Biochemist: A serine wedged between glutamates stands out on this helical face of the bacterial S23 ribosomal protein. Our starting point is a 75-residue minibinder.

The target: MGYRGFRDLKVYQLSYRLFLEIFDLTKNFPKEELYSLTDQIRRSSRSVPANIAEAWRKRKYPKSFVSKLIDLLSEESETEVWLDYSKDLNYKTKEKYKYFIQKYDEVARMLSSMIENPQKFCY

The starting binder: NRKEKILKIVEFLKKRFKKSGKKSTKSFYLKVIYNFVKSGDPDSSDLKSILVILRRLARRAGLGDDPEFIKLFRQ

How do they meet?

Structural biologist: Every structure and outcome here is a computed prediction, untested by experiment. That serine is the target's S77. The binder's helix 2 lays F28, Y29, V32 and F36 against the target, with K26 pairing with target E80 and D105. Its helix 3 sets I53 against target L73 and S74, R56 beside S77, and R60 against E80 and D84.

Biochemist: What does K31F+F36L do in helix 2?

Structural biologist: The variant is expected to be a much weaker binder. Originally, K31 only grazes the target's E116, while F36 covers its V66 and I70. After the edits, no reliable bound arrangement emerges. Leucine may cover that hydrophobic patch poorly, or phenylalanine may be unwelcome beside a glutamate; the pair cannot tell us which.

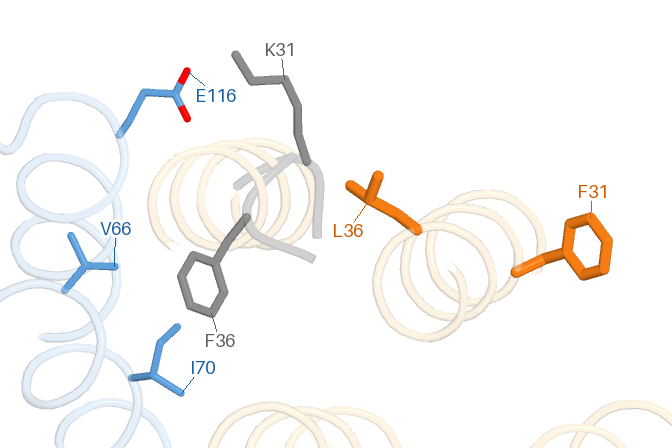
K31F+F36L laid onto the earlier design's pose, with old side chains gray, new ones orange, and target V66, I70 and E116 blue. Only one of the repeated predictions is pictured each time, with dashes for its possible hydrogen bonds; only those that persist from model to model count as bonds in the text.

Biochemist: And R56N, in helix 3?

Structural biologist: That is expected to be a much stronger binder, and it becomes the current lead. Arginine hydrogen-bonds to the target's S77 and S74 backbone, touches V81 and forms a salt bridge with E78. Asparagine keeps just the S77 and V81 contacts. Elsewhere, binder Y29 gains a hydrogen bond to E76, V52 reaches E78 and R60 settles against D84, though T25 loses its hydrogen bond to R109. My inference is that a compact amide lets the helices seat better.

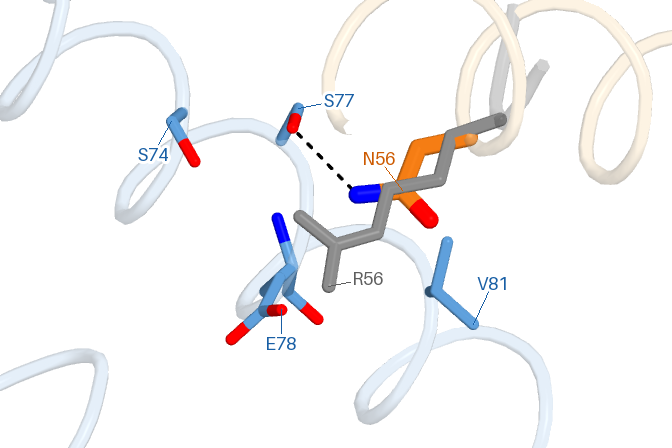
R56N beside target S74, S77, E78 and V81.

Biochemist: What about F36V+N56S?

Structural biologist: Expect a weaker binder than the current lead. V36 still touches the target's I70 but misses V66, while S56 rests against S77 without the hydrogen bond or the V81 contact. Binder D46 newly touches I70. Both smaller side chains give up contact, so either could be responsible.

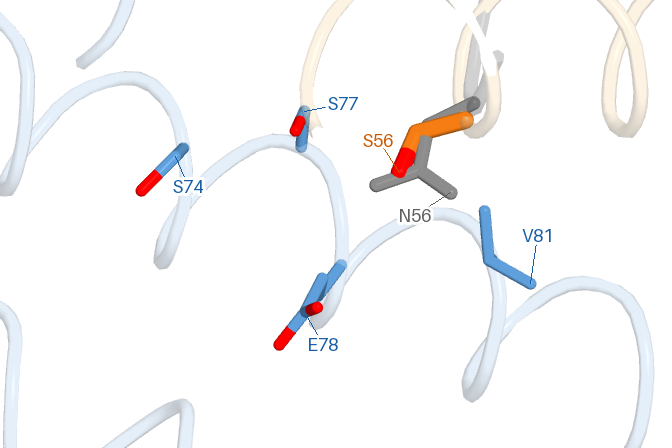
N56S with target S74, S77, E78 and V81.

Biochemist: How does N56T fare?

Structural biologist: It is expected to be a far weaker binder. Threonine touches the target's S77 but loses the hydrogen bond and V81. The binder's T25, Y29 and V52 also lose contacts with R109, E76 and E78, respectively. A hydroxyl so close to the backbone probably cannot stand in for the amide.

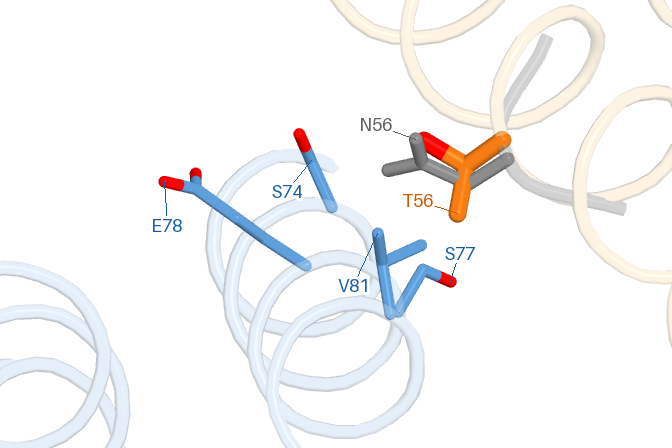
N56T near target S74, S77, E78 and V81.

Biochemist: What happens with F28H in helix 2?

Structural biologist: It should be about as strong a binder as the current lead, which stays. Phenylalanine lies against the target's S112, whereas histidine hydrogen-bonds to E116. This polar stretch seems to accept either ring, with one interaction offsetting the other.

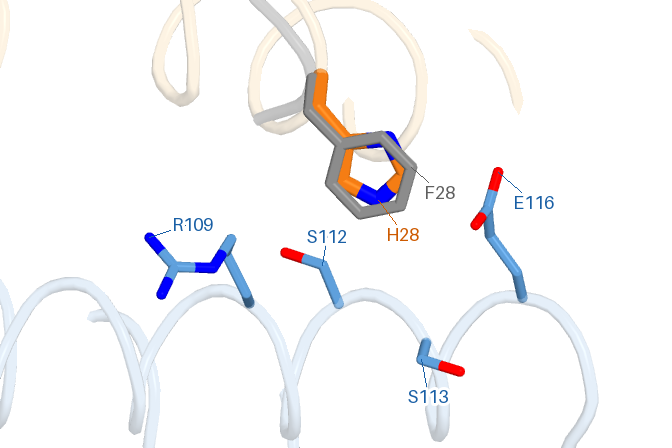
F28H with target R109, S112, S113 and E116.

Biochemist: And N56K?

Structural biologist: The prediction is a weaker binder. Lysine forms salt bridges with the target's E76 and E80 and still touches S77, but gives up the hydrogen bond and V81. Helix 2 rearranges its contacts too: Y29 leaves L73 and E76 for S112 and the D105 backbone, and F28 replaces V32 against E116. As with arginine, pairing charges apparently does not repay accommodating a long side chain here.

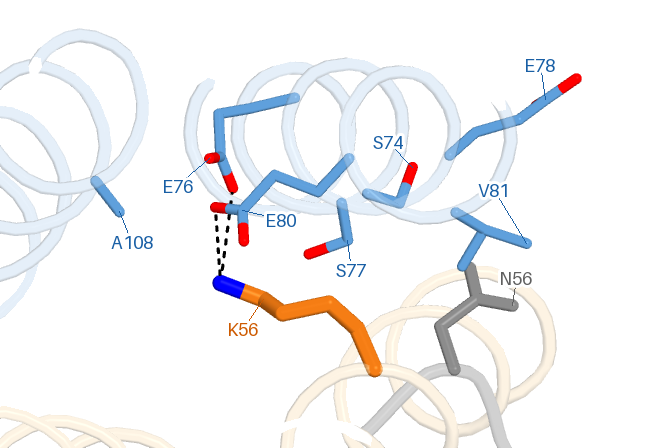
N56K among target S74, E76, S77, E78, E80, V81 and A108.

Biochemist: What comes of K26R+N56I?

Structural biologist: This variant is expected to be a weaker binder. In the current lead, K26 in helix 2 no longer holds a consistent contact, and arginine finds none either. I56 touches the target's S77 and V81, but its side chain cannot hydrogen-bond. Binder V52 loses E78, and R60 lies less closely against V81 and D84. I suspect the isoleucine, though the edits are not separated.

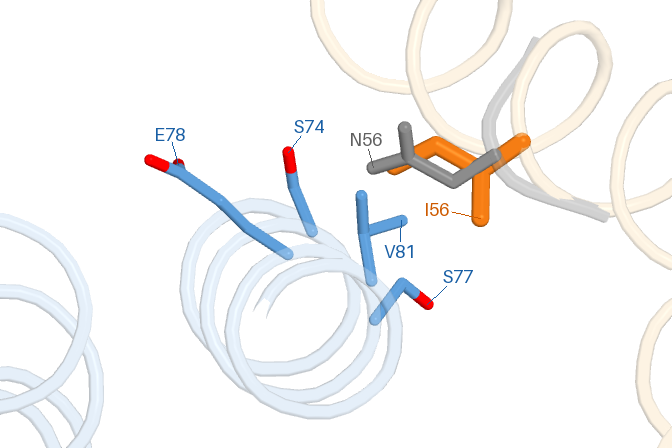
N56I alongside target S74, S77, E78 and V81.

Biochemist: How about K26N+Y29A, both in helix 2?

Structural biologist: It is expected to be a stronger binder and takes over as the current lead, retaining R56N. Position 26 has no lasting contact before or after. Tyrosine 29 touches the target's L73 and A108 and hydrogen-bonds to E76, whereas alanine merely brushes S112. Yet binder T25 regains its hydrogen bond to R109, and F28 spreads onto S113 and E116. Removing bulk may let helix 2 settle better, but the credit belongs to the pair.

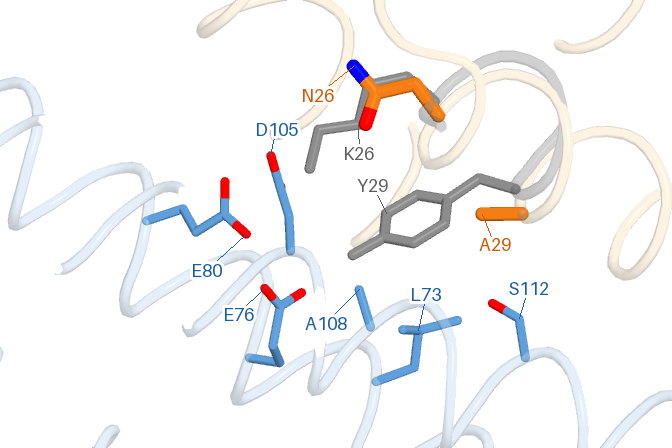
K26N+Y29A with target L73, E76, E80, D105, A108 and S112.

Biochemist: What does V32K do in that helix?

Structural biologist: A much weaker binder is expected. Valine nestles against the target's S112, I115 and E116; with lysine, the binder has no dependable predicted placement. Despite the nearby glutamate, a long charged chain probably fits badly where a small hydrophobic one meets I115.

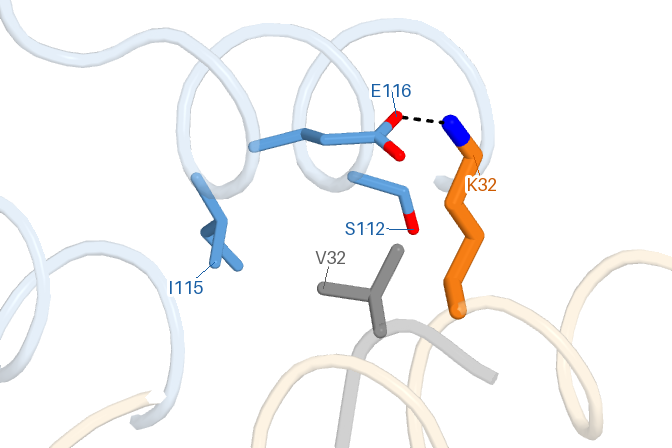
V32K beside target S112, I115 and E116.

Biochemist: And its neighbor, with I33L?

Structural biologist: Predicted binding is essentially unchanged, so the current lead stands. Neither side chain consistently reaches the target. Elsewhere, binder T25 gains a hydrogen bond to D105 and S49 touches I70, while N56 switches its hydrogen bond from S77 to E80, and both N56 and R60 leave V81. So the amide at 56 can apparently change partners at little net cost.

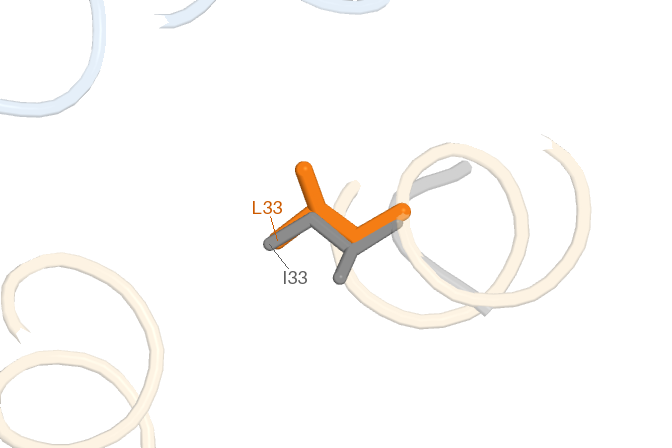
I33L, with no target residue near enough to draw.

Biochemist: What about V52R in helix 3?

Structural biologist: It is expected to be neither a stronger nor a weaker binder, and is not kept. Valine rests against the target's S74; arginine hydrogen-bonds to it and forms a salt bridge with E78. The cost of stripping water from those groups and ordering a flexible chain may cancel the gain.

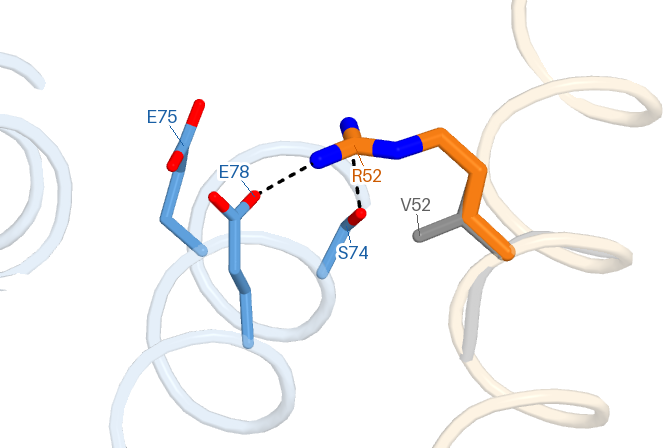
V52R with target S74, E75 and E78.

Biochemist: And K23S, in the loop before helix 2?

Structural biologist: Again the variant should be a comparable binder, leaving the current lead in place. Neither lysine nor serine engages the target persistently, which may be why losing the charge matters little.

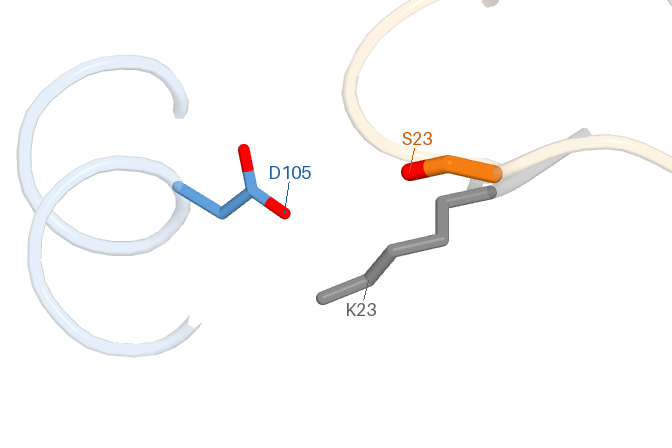
K23S near target D105.

Biochemist: How does N56F turn out?

Structural biologist: It is expected to be a far weaker binder. The ring touches the target's S77, E80 and V81, but asparagine's hydrogen bond is gone, and binder R60 no longer lies snugly against D84. A bulky nonpolar group probably crowds this spot and shields polar groups without offering them a partner.

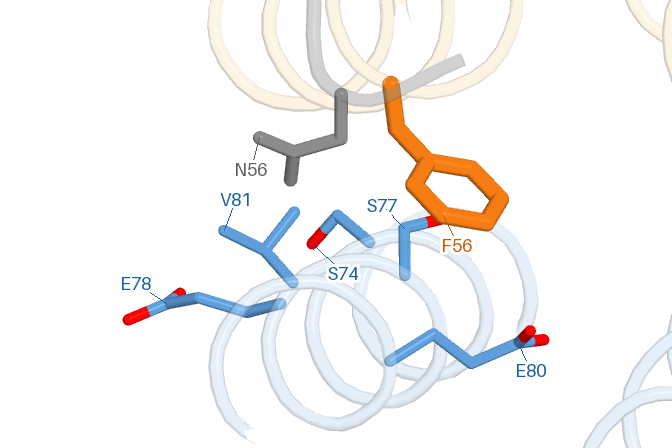
N56F among target S74, S77, E78, E80 and V81.

Biochemist: What about S24E+F28K in helix 2?

Structural biologist: Together they are expected to make a weaker binder. Position 24 stays out of regular contact. Where phenylalanine covers the target's S112, S113 and E116, lysine touches S112, hydrogen-bonds to S113 and pairs with E116. However, binder T25 slips from D105, and D46 loses its close fit against S67. The ring may be the better support, although E24 could also contribute to the loss.

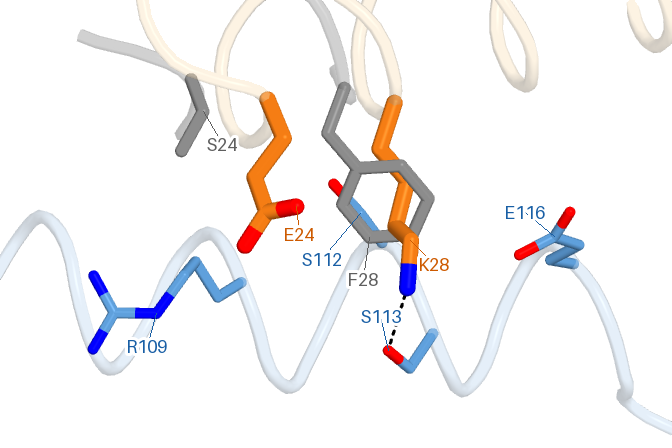
S24E+F28K with target R109, S112, S113 and E116.

Biochemist: And F28K+A61Y?

Structural biologist: That too is expected to be a weaker binder. Here K28 only skims the target's R109 and S112, giving up the ring's broad contact. Position 61 in helix 3 makes no sustained contact as alanine or tyrosine. F28K is common to both variants, which casts suspicion on it without isolating it.

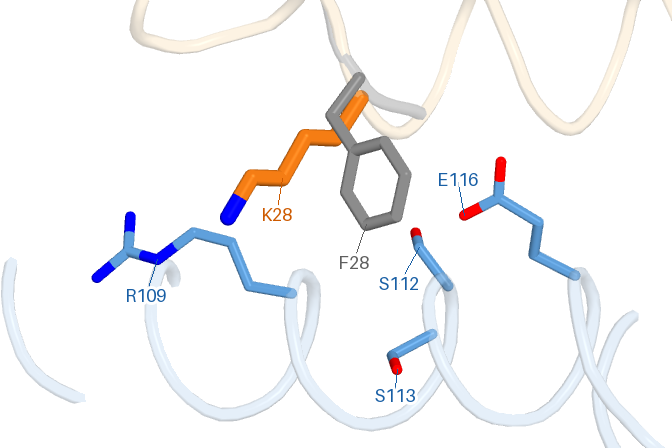
F28K near target R109, S112, S113 and E116.

Biochemist: What does I53S do in helix 3?

Structural biologist: The expectation is a much weaker binder. Isoleucine lies against the target's L73 and S74. Serine stays with S74 and hydrogen-bonds to its backbone, but abandons L73. Binder F28 also loses S113, and R60 loosens against D84. The hydrogen bond seems a poor exchange for covering an exposed leucine.

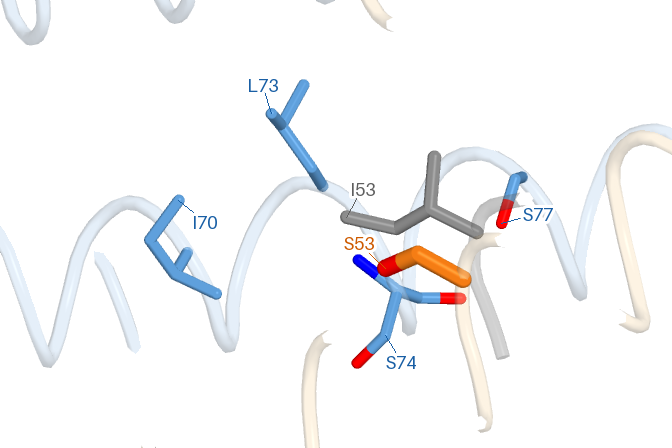
I53S with target I70, L73, S74 and S77.

Biochemist: Which design comes out best overall?

Structural biologist: The one carrying K26N+Y29A+R56N. It has a confidently modelled interface and is expected to be a much stronger binder than the start.

Its sequence: NRKEKILKIVEFLKKRFKKSGKKSTNSFALKVIYNFVKSGDPDSSDLKSILVILRNLARRAGLGDDPEFIKLFRQ

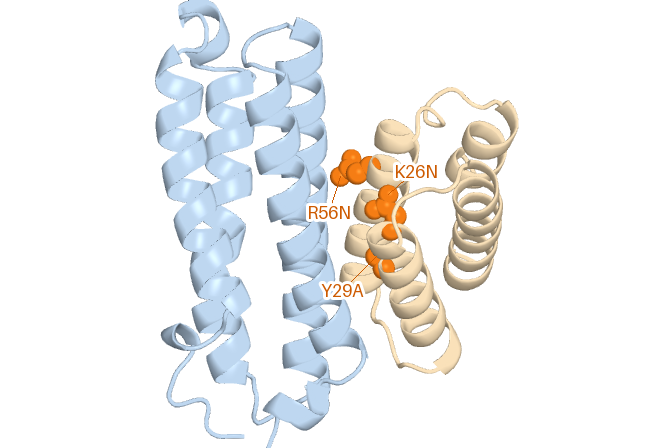
The final complex, with the target pale blue, the binder pale orange and the side chains changed from the start as orange spheres.

Biochemist: So what does this target want from a binder?

Structural biologist: The predictions favor hydrophobic side chains over its nonpolar patches: binder V32 at I115, I53 at L73, and probably F36 at V66 and I70, though that position is only edited in pairs. Beside target S77, they favor asparagine at 56, compact and able to hydrogen-bond, over every alternative tried. At 28, a ring suits the surface around S112 and E116, and alanine at 29 is favored in combination with asparagine at 26.

Polar contacts complete the modelled interface, though their individual worth is untested: binder T25 with R109, K31 with E116, D41 with K63, D46 with S67, S49 with D71, and R60 with E80 and D84. Positions 23, 33 and 52 tolerate the edits tried.

The predictions argue against lysine at 32, serine at 53, and long, bulky or beta-branched side chains at 56. They also discourage chasing the target's glutamates with positive charges: added salt bridges bring no expected gain in these variants, and fit appears to count for more.